# Designing a minibinder for S-adenosylmethionine decarboxylase

The target is a bacterial S-adenosylmethionine decarboxylase proenzyme.

Target sequence: MKSLGRHVIVELWGCKNIDSLPVVEEALRDAVAATNATLRDLQVFPWEPYNGVSGIAILSESHLSIHTWPELGYAAVDIFTCGDHTQPEAAVPVLREYFHPERMEVMQVSRGLIVD

Starting binder sequence: GSNYKIKIDFGKELSEEEEKLLDELKEKLKKVLDELYEKNNKKLTLSKEELKELKKIAEKFFKENLPEYYDENDVNAFVVYFAFGYFFDKENQ

This is the structural model for those sequences.
Amino acid sequence: MKSLGRHVIVELWGCKNIDSLPVVEEALRDAVAATNATLRDLQVFPWEPYNGVSGIAILSESHLSIHTWPELGYAAVDIFTCGDHTQPEAAVPVLREYFHPERMEVMQVSRGLIVD
Amino acid sequence: GSNYKIKIDFGKELSEEEEKLLDELKEKLKKVLDELYEKNNKKLTLSKEELKELKKIAEKFFKENLPEYYDENDVNAFVVYFAFGYFFDKENQ
Repeated sequence: MKSLGRHVIVELWGCKNIDSLPVVEEALRDAVAATNATLRDLQVFPWEPYNGVSGIAILSESHLSIHTWPELGYAAVDIFTCGDHTQPEAAVPVLREYFHPERMEVMQVSRGLIVD
Repeated sequence: GSNYKIKIDFGKELSEEEEKLLDELKEKLKKVLDELYEKNNKKLTLSKEELKELKKIAEKFFKENLPEYYDENDVNAFVVYFAFGYFFDKENQ
């Protein structure tokens, strides 16, 4: 079966560095680069009181987003890319190297399933 | 248990028999990973060539046993997730 895009949802628990705006921004840039997608815009924003970070990378191929809860050690990431040239799975090792989670869950979902 | 979980939607649900076949592939990949882990003095990563060889094994297995589920991108992604999980568990245990 063919799909228009692959949506990778990543749960990261027991994380480090998820309260650091510069580290989160760098992680998103490197994660996007690993997927072979084209970065169009990247914005990160810190939230009080624990410096949780919301981040969004707008891609030619769709997006990558993150929201962090430093107080829980939790980060929620989603990578959605289209096109046969992208490898959204390649973002997973990058996220691990930046955030050092103790536990991870990864789900890949086919989006826009084309059935004849 | 394991601190890493993975689930891939291959476009439709696998039957019980198809899940057993996928488990067979996982066992094949684990045996190769075990050999590479020991050969490489317990290095926690693979070279590009080693990863490519795992992808070839998985591609052949899907084409021969699960052809209805074969998609190059999904099979390659499965291998990346599986190998990552293997080394993730080694590092955290």

All structures and binding outcomes here are computational predictions, and none has been measured.

## Helix 3 and strand 1

Trial 1. Binder F84, on helix 3, rests on target V92, P93, R96 and M104, while F88 covers target R96 and P101 through M104. I6 only grazes target V106, and E68 has no stable partner. What do the binder substitutions I6V, E68L, F84H and F88L do?

Result: The variant ranks lower, so the starting design remains the parent, the best so far. H84 hydrogen-bonds to target R96 but leaves V92 and M104, and L88 loses target P101 and E102. Reduced coverage may contribute.

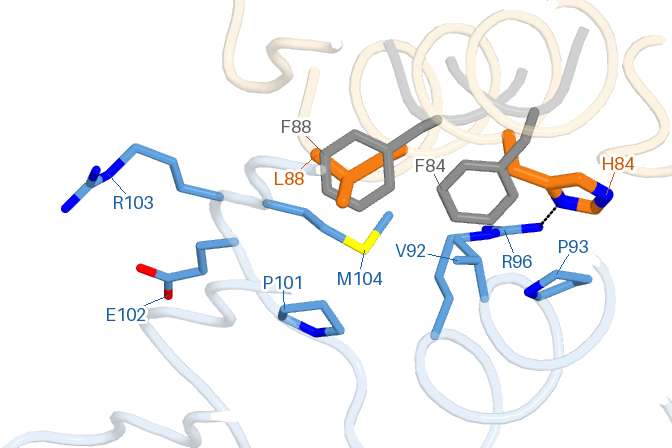
F88L and F84H near target V92, P93, R96 and P101 through M104, with old side chains gray, new ones orange and target residues blue. Here and below, any dashes link polar atoms that lie close in one sampled model; the description keeps to bonds found in a majority of the models.

Trial 2. Binder N3 lies against target R103 and pairs with the M104 backbone. K5, on strand 1, makes backbone hydrogen bonds to target M104 and V106, while K12 has no lasting contact. How do N3S, K5P, K12G and F88Y fare?

Result: They are predicted to destabilize the complex greatly. S3 and P5 both lose their bonds to target M104, although Y88 bonds to the target backbone at P101 and E102. Proline has no amide hydrogen to donate, so a frayed strand pairing is a likely cause.

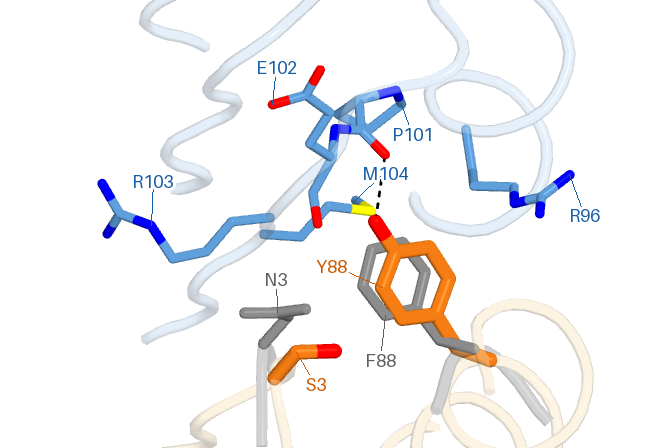
F88Y and N3S with target R96 and P101 through M104.

Trial 3. Binder K7 pairs with the backbone of target V106 and Q108. S15, in a loop, and E16 and E18, on helix 1, make no steady contact. What follows from K7Y, S15T, E16P and E18D?

Result: The variant ranks higher and becomes the parent, carrying all four substitutions forward. Y7 keeps the pairing and adds packing against target M107, while binder D9 gains contacts with target V109 and S110. An aromatic ring against methionine is a plausible benefit, though the other substitutions may share the credit.

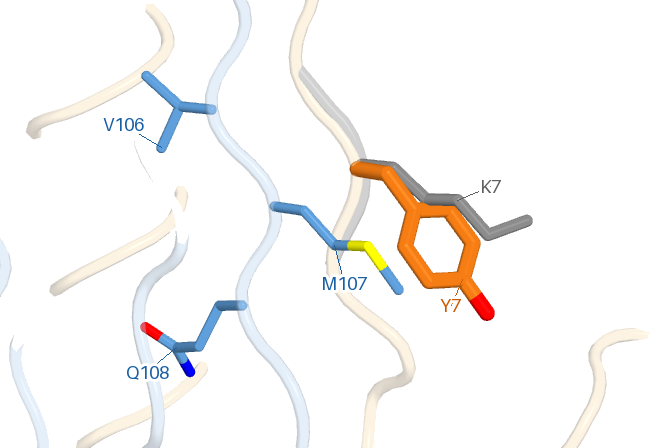
K7Y beside target V106, M107 and Q108.

Trial 4. Binder I8 packs against target Q108, D74 hydrogen-bonds to that same glutamine, and I6 skims target V106. Where do I6V, I8A and D74N rank?

Result: Below the parent. N74 keeps the hydrogen bond and V6 meets target V106, but A8 hardly reaches Q108. Binder Y4, K5 and Y81 also lose contacts, suggesting that trimming the strand's side chains loosens the surrounding fit.

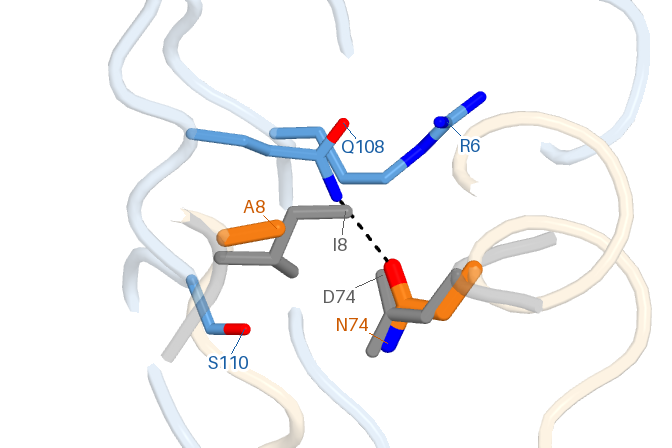
D74N and I8A near target R6, Q108 and S110.

## The surface around target E89 and R96

Trial 5. Binder E91 forms a salt bridge with target R96, which F84 and F88 also cover, and loop residue D71 brushes target M1. What happens with D71R, F84Y, F88T and E91N?

Result: The combination is predicted to be strongly deleterious. R71 gains a hydrogen bond to target S110, but the salt bridge disappears, T88 scarcely meets the target, and Y84 leaves target V92 and M104. Losing both packing and a charge partner around R96 probably outweighs the gain.

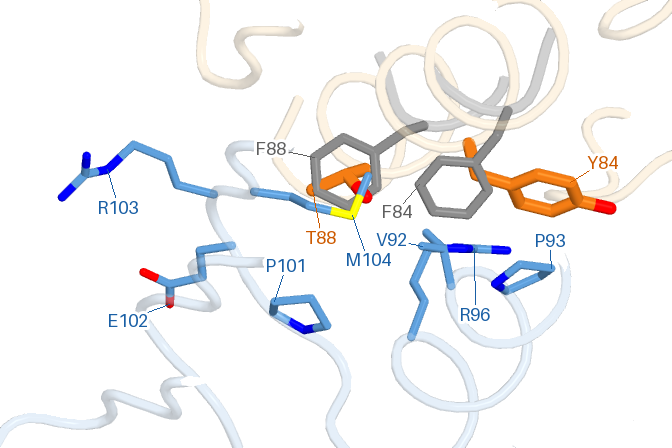
F88T and F84Y with target V92, P93, R96 and P101 through M104.

Trial 6. Binder K5 lies along target E105, D74 bonds to target Q108, A77 sits against target E89, and F84 covers the patch around target P93. What is the effect of K5E, D74R, A77T and F84Y?

Result: The design ranks far lower, and no reliable bound arrangement emerges. Repulsion between binder E5 and target E105 is conceivable, but there are no dependable contacts to check this against.

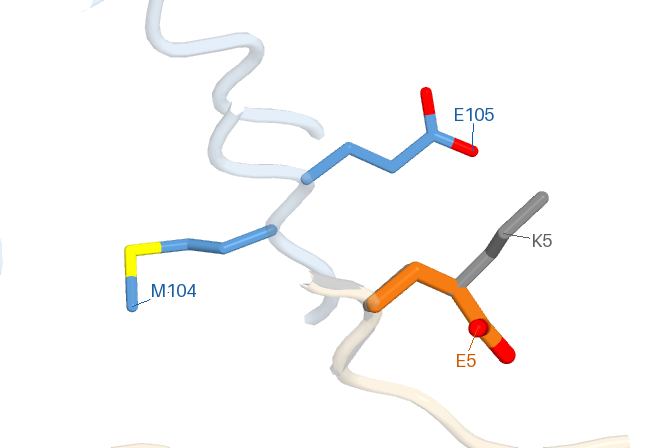
K5E beside target M104 and E105.

Trial 7. Binder Y81 packs against target V8, E89, V92, V106 and Q108, also hydrogen-bonding to Q108. N76 just reaches target E89, and F84 lies over target V92, P93, R96 and M104. How do N76H, Y81L and F84D compare with the parent?

Result: They are predicted to stabilize the complex, and all three enter the new parent. L81 retains target E89, V92 and V106, while H76 remains peripheral. Binder D84 packs against target P93 and forms a salt bridge with R96. Some packing is lost, including that of F88 on target P101, R103 and M104, so charge pairing may matter more here than coverage. No substitution's share is isolated.

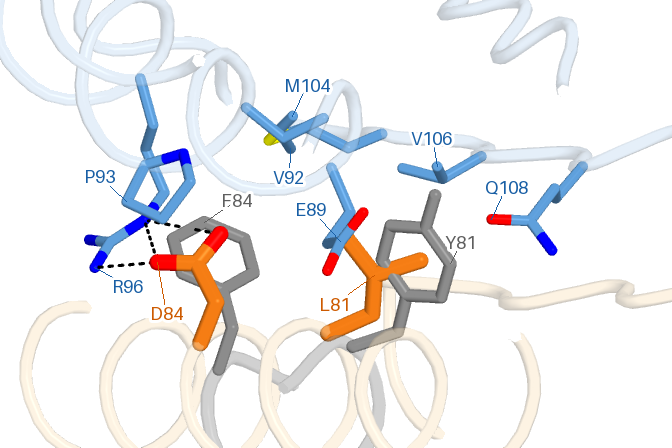
Y81L and F84D among target E89, V92, P93, R96, M104, V106 and Q108.

Trial 8. Binder N3 touches target R103, Y4 packs against target M104 and V106, and D84 pairs with target R96. D71 now has no steady partner. What comes of N3M, Y4Q, D71Q and D84W?

Result: The variant ranks much lower. W84 reaches target V92 and M104 but cannot form the salt bridge. M3 leaves target R103, Q4 gives up most of the tyrosine's packing, and Q71 bonds to the target M1 backbone. Extra bulk at 84 apparently cannot offset the losses.

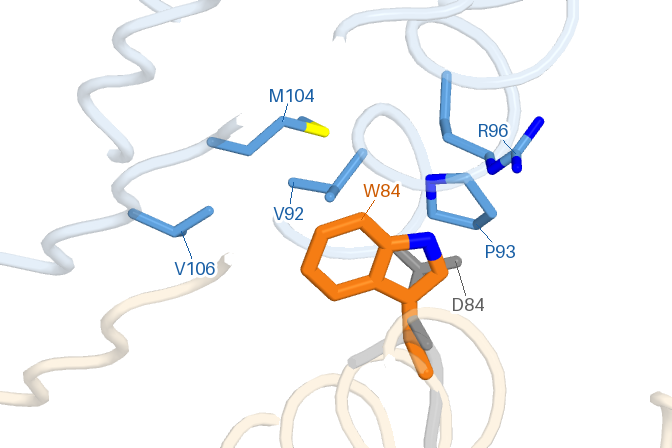
D84W with target V92, P93, R96, M104 and V106.

## Interface positions and the outer surface

Trial 9. Binder K5 pairs with the backbone of target M104 and V106, A77 nestles against target E89, and E68 has no regular contact. What do K5R, E68I and A77M bring?

Result: A large predicted destabilization, with no credible binding geometry. Methionine may crowd the space that alanine fills, but the cause remains unresolved.

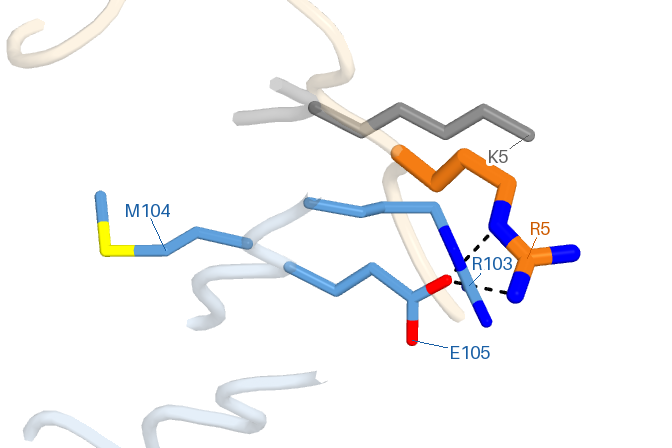
K5R near target R103, M104 and E105.

Trial 10. Binder K28 on helix 1, K55 and K60 on helix 2, and loop residue E68 all lack steady target contacts. What is the outcome of K28I, K55V, K60E and E68D?

Result: The set is predicted to be neutral, and the parent is kept. The new side chains also stay off the target, which probably explains the tolerance. A salt bridge appears between binder D74 and target K2 without evident benefit.

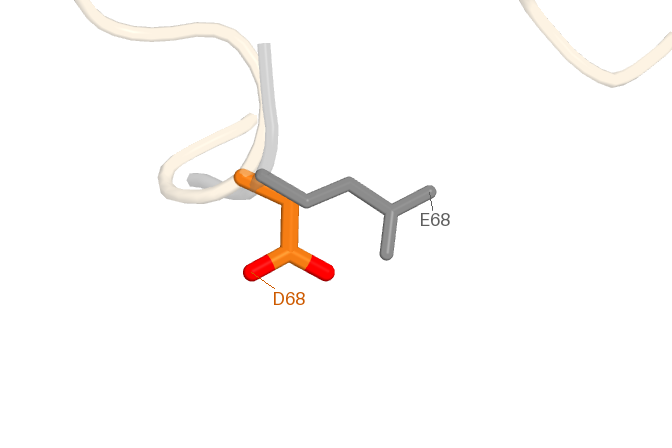
E68D, with no target residue close enough to be drawn.

Trial 11. Binder L81 sits against target E89, V92 and V106, D84 pairs with target R96, and I6 lightly touches target V106. How does the complex respond to I6V, L81K and D84Y?

Result: It is predicted to be greatly destabilized, and the binder finds no convincing placement. Lysine would bring a charge against the target's valines, and tyrosine would remove a salt bridge. Either could be responsible.

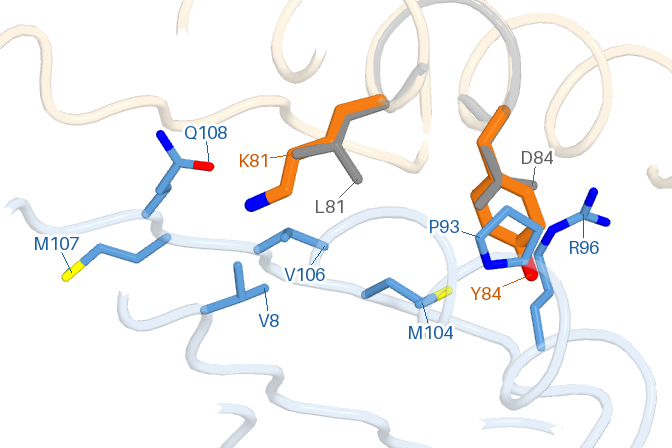
D84Y and L81K, laid onto the parent's pose, near target V8, P93, R96, M104 and V106 through Q108.

Trial 12. Binder D9 pairs with the target Q108 backbone, packs against V109 and hydrogen-bonds to S110. N3, Y7 and A77 rest on target R103, M107 and E89, respectively. What about N3Y, Y7H, D9S and A77K?

Result: The variant ranks far lower. Y3 and H7 add hydrogen bonds to target E102 and E105, respectively, but S9 loses target V109 and S110. K77 brings its positive charge close to target R6. That repulsion and the lost grip at the strand's end are plausible causes.

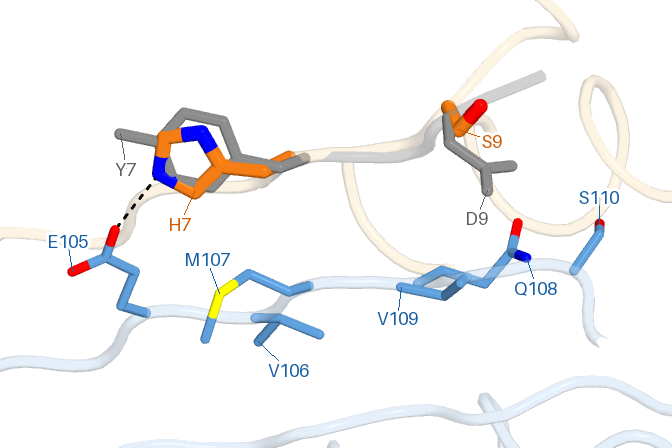
Y7H and D9S along target E105 through S110.

Trial 13. Binder F88 packs against target R96 and E102, and E91 pairs with R96. K5 bonds to the target's strand, while D71 has no settled contact. Where do K5I, D71E, F88Y and E91W leave the design?

Result: Far below the parent, without a trustworthy model of the complex. Tryptophan cannot replace glutamate's charge pairing with target R96, although that loss cannot be separated from the other substitutions.

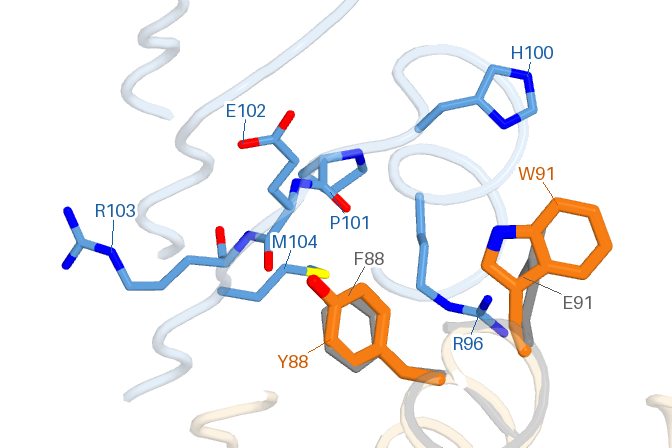
F88Y and E91W, laid onto the parent's pose, near target R96 and H100 through M104.

## The start of strand 1 and its partners

Trial 14. Binder N73 packs against target R6 and hydrogen-bonds to target D84. N3 and K5 pair with the target backbone, and F88 touches target R96 and E102. What do N3Y, K5N, N73K and F88Y do together?

Result: They are predicted to be deleterious. Y3 adds hydrogen bonds to target E102 and E105, N5 preserves the pairing, and Y88 bonds to the target E102 backbone. K73 forms a salt bridge with target D84 but sits near the like-charged target R6, which may cancel the benefit.

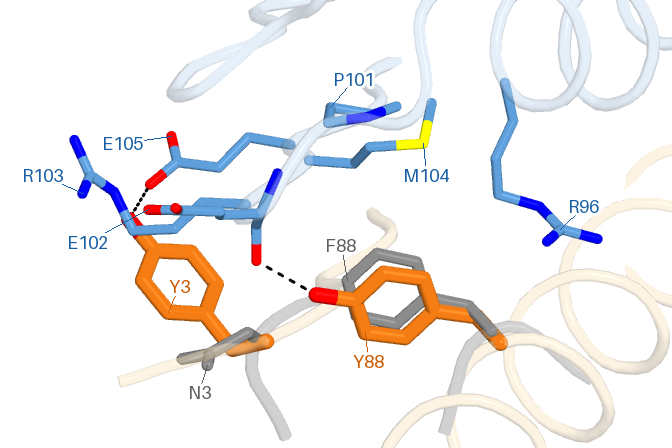
N3Y and F88Y with target R96 and P101 through E105.

Trial 15. In the parent, binder N3 touches target R103 and M104, K5 pairs with target M104 and V106, and I6 grazes V106. How do N3Y, K5N and I6V rank?

Result: About level with the parent, which is retained. Y3 again bonds to target E102 and E105, but binder D9 loses contacts with target V109 and S110, so gains and losses may balance. The comparison points toward N73K, F88Y or both as the liability in trial 14.

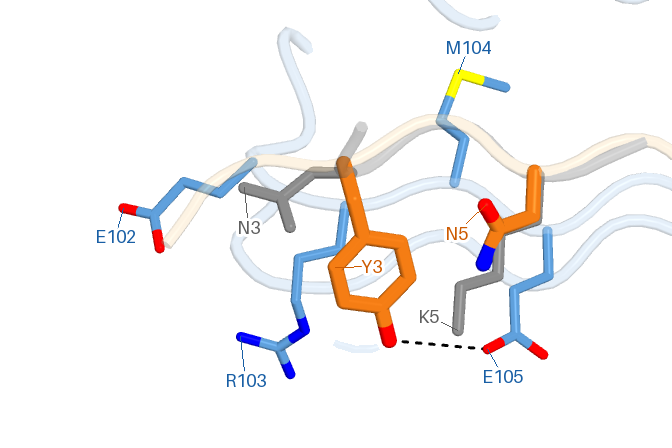
N3Y and K5N beside target E102 through E105.

Trial 16. Binder Y4 covers target M104 and V106, D9 holds target Q108 through S110, H76 skims target E89, and E91 pairs with target R96. What follows from Y4L, D9T, H76K and E91K?

Result: The set is predicted to be highly deleterious, leaving the bound arrangement uncertain. Reversing the charge beside target R96 is one suspect, and altering both ends of the strand is another.

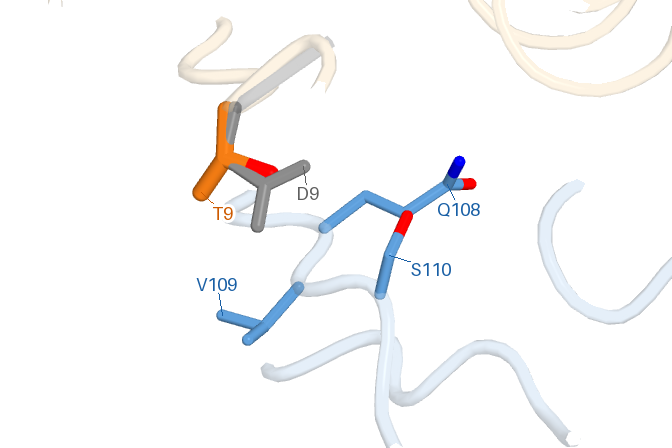
D9T near target Q108, V109 and S110.

Trial 17. Binder Y4 lies on target M104 and V106, K5 pairs with their backbone, and N73 meets target R6 and D84. How do Y4I, K5E and N73S fare?

Result: The variant ranks much lower. I4 loses target V106, S73 loses the hydrogen bond to target D84, and E5 keeps its pairing but sits near the negative target E105. Repulsion and lost contacts probably combine.

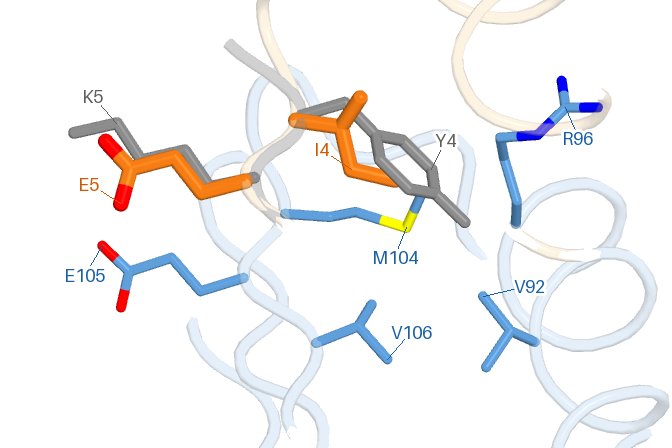
K5E and Y4I with target V92, R96, M104, E105 and V106.

## What the target wants

The best design comes from trial 7 and carries K7Y, S15T, E16P, E18D, N76H, Y81L and F84D. It ranks far above the starting design, with a confidently predicted interface.

Final sequence: GSNYKIYIDFGKELTPEDEKLLDELKEKLKKVLDELYEKNNKKLTLSKEELKELKKIAEKFFKENLPEYYDENDVHAFVVLFADGYFFDKENQ

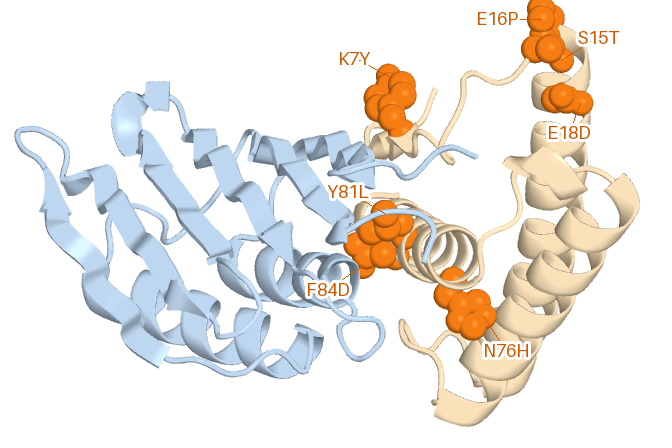
The whole final complex, with the target pale blue, the binder pale orange and side chains that differ from the start as orange spheres.

The predictions favor a binder strand paired with the target backbone from M104 to Q108. Along it, they favor tyrosine at 4 against target M104 and V106, tyrosine at 7 against M107, isoleucine at 8 against Q108, and aspartate at 9 reaching S110. Position 5 needs an intact backbone hydrogen-bond donor and appears to accept lysine or asparagine.

On helix 3, they favor neutral, polar N73 near target R6 and D84, binder D74 bonding to target Q108, small A77 and nonpolar V80 against target E89, and L81 against the target's valines. Target R96 is best served by acidic side chains at binder 84 and 91, with phenylalanine at 88.

The predictions disfavor proline or glutamate at 5, lysine at 73, 77 or 81, and any loss of the acids facing target R96. Every replacement of F88 also belongs to a lower-ranking variant. Because substitutions always come in groups, these preferences are inferences about individual positions, and additional contacts alone do not ensure a higher rank.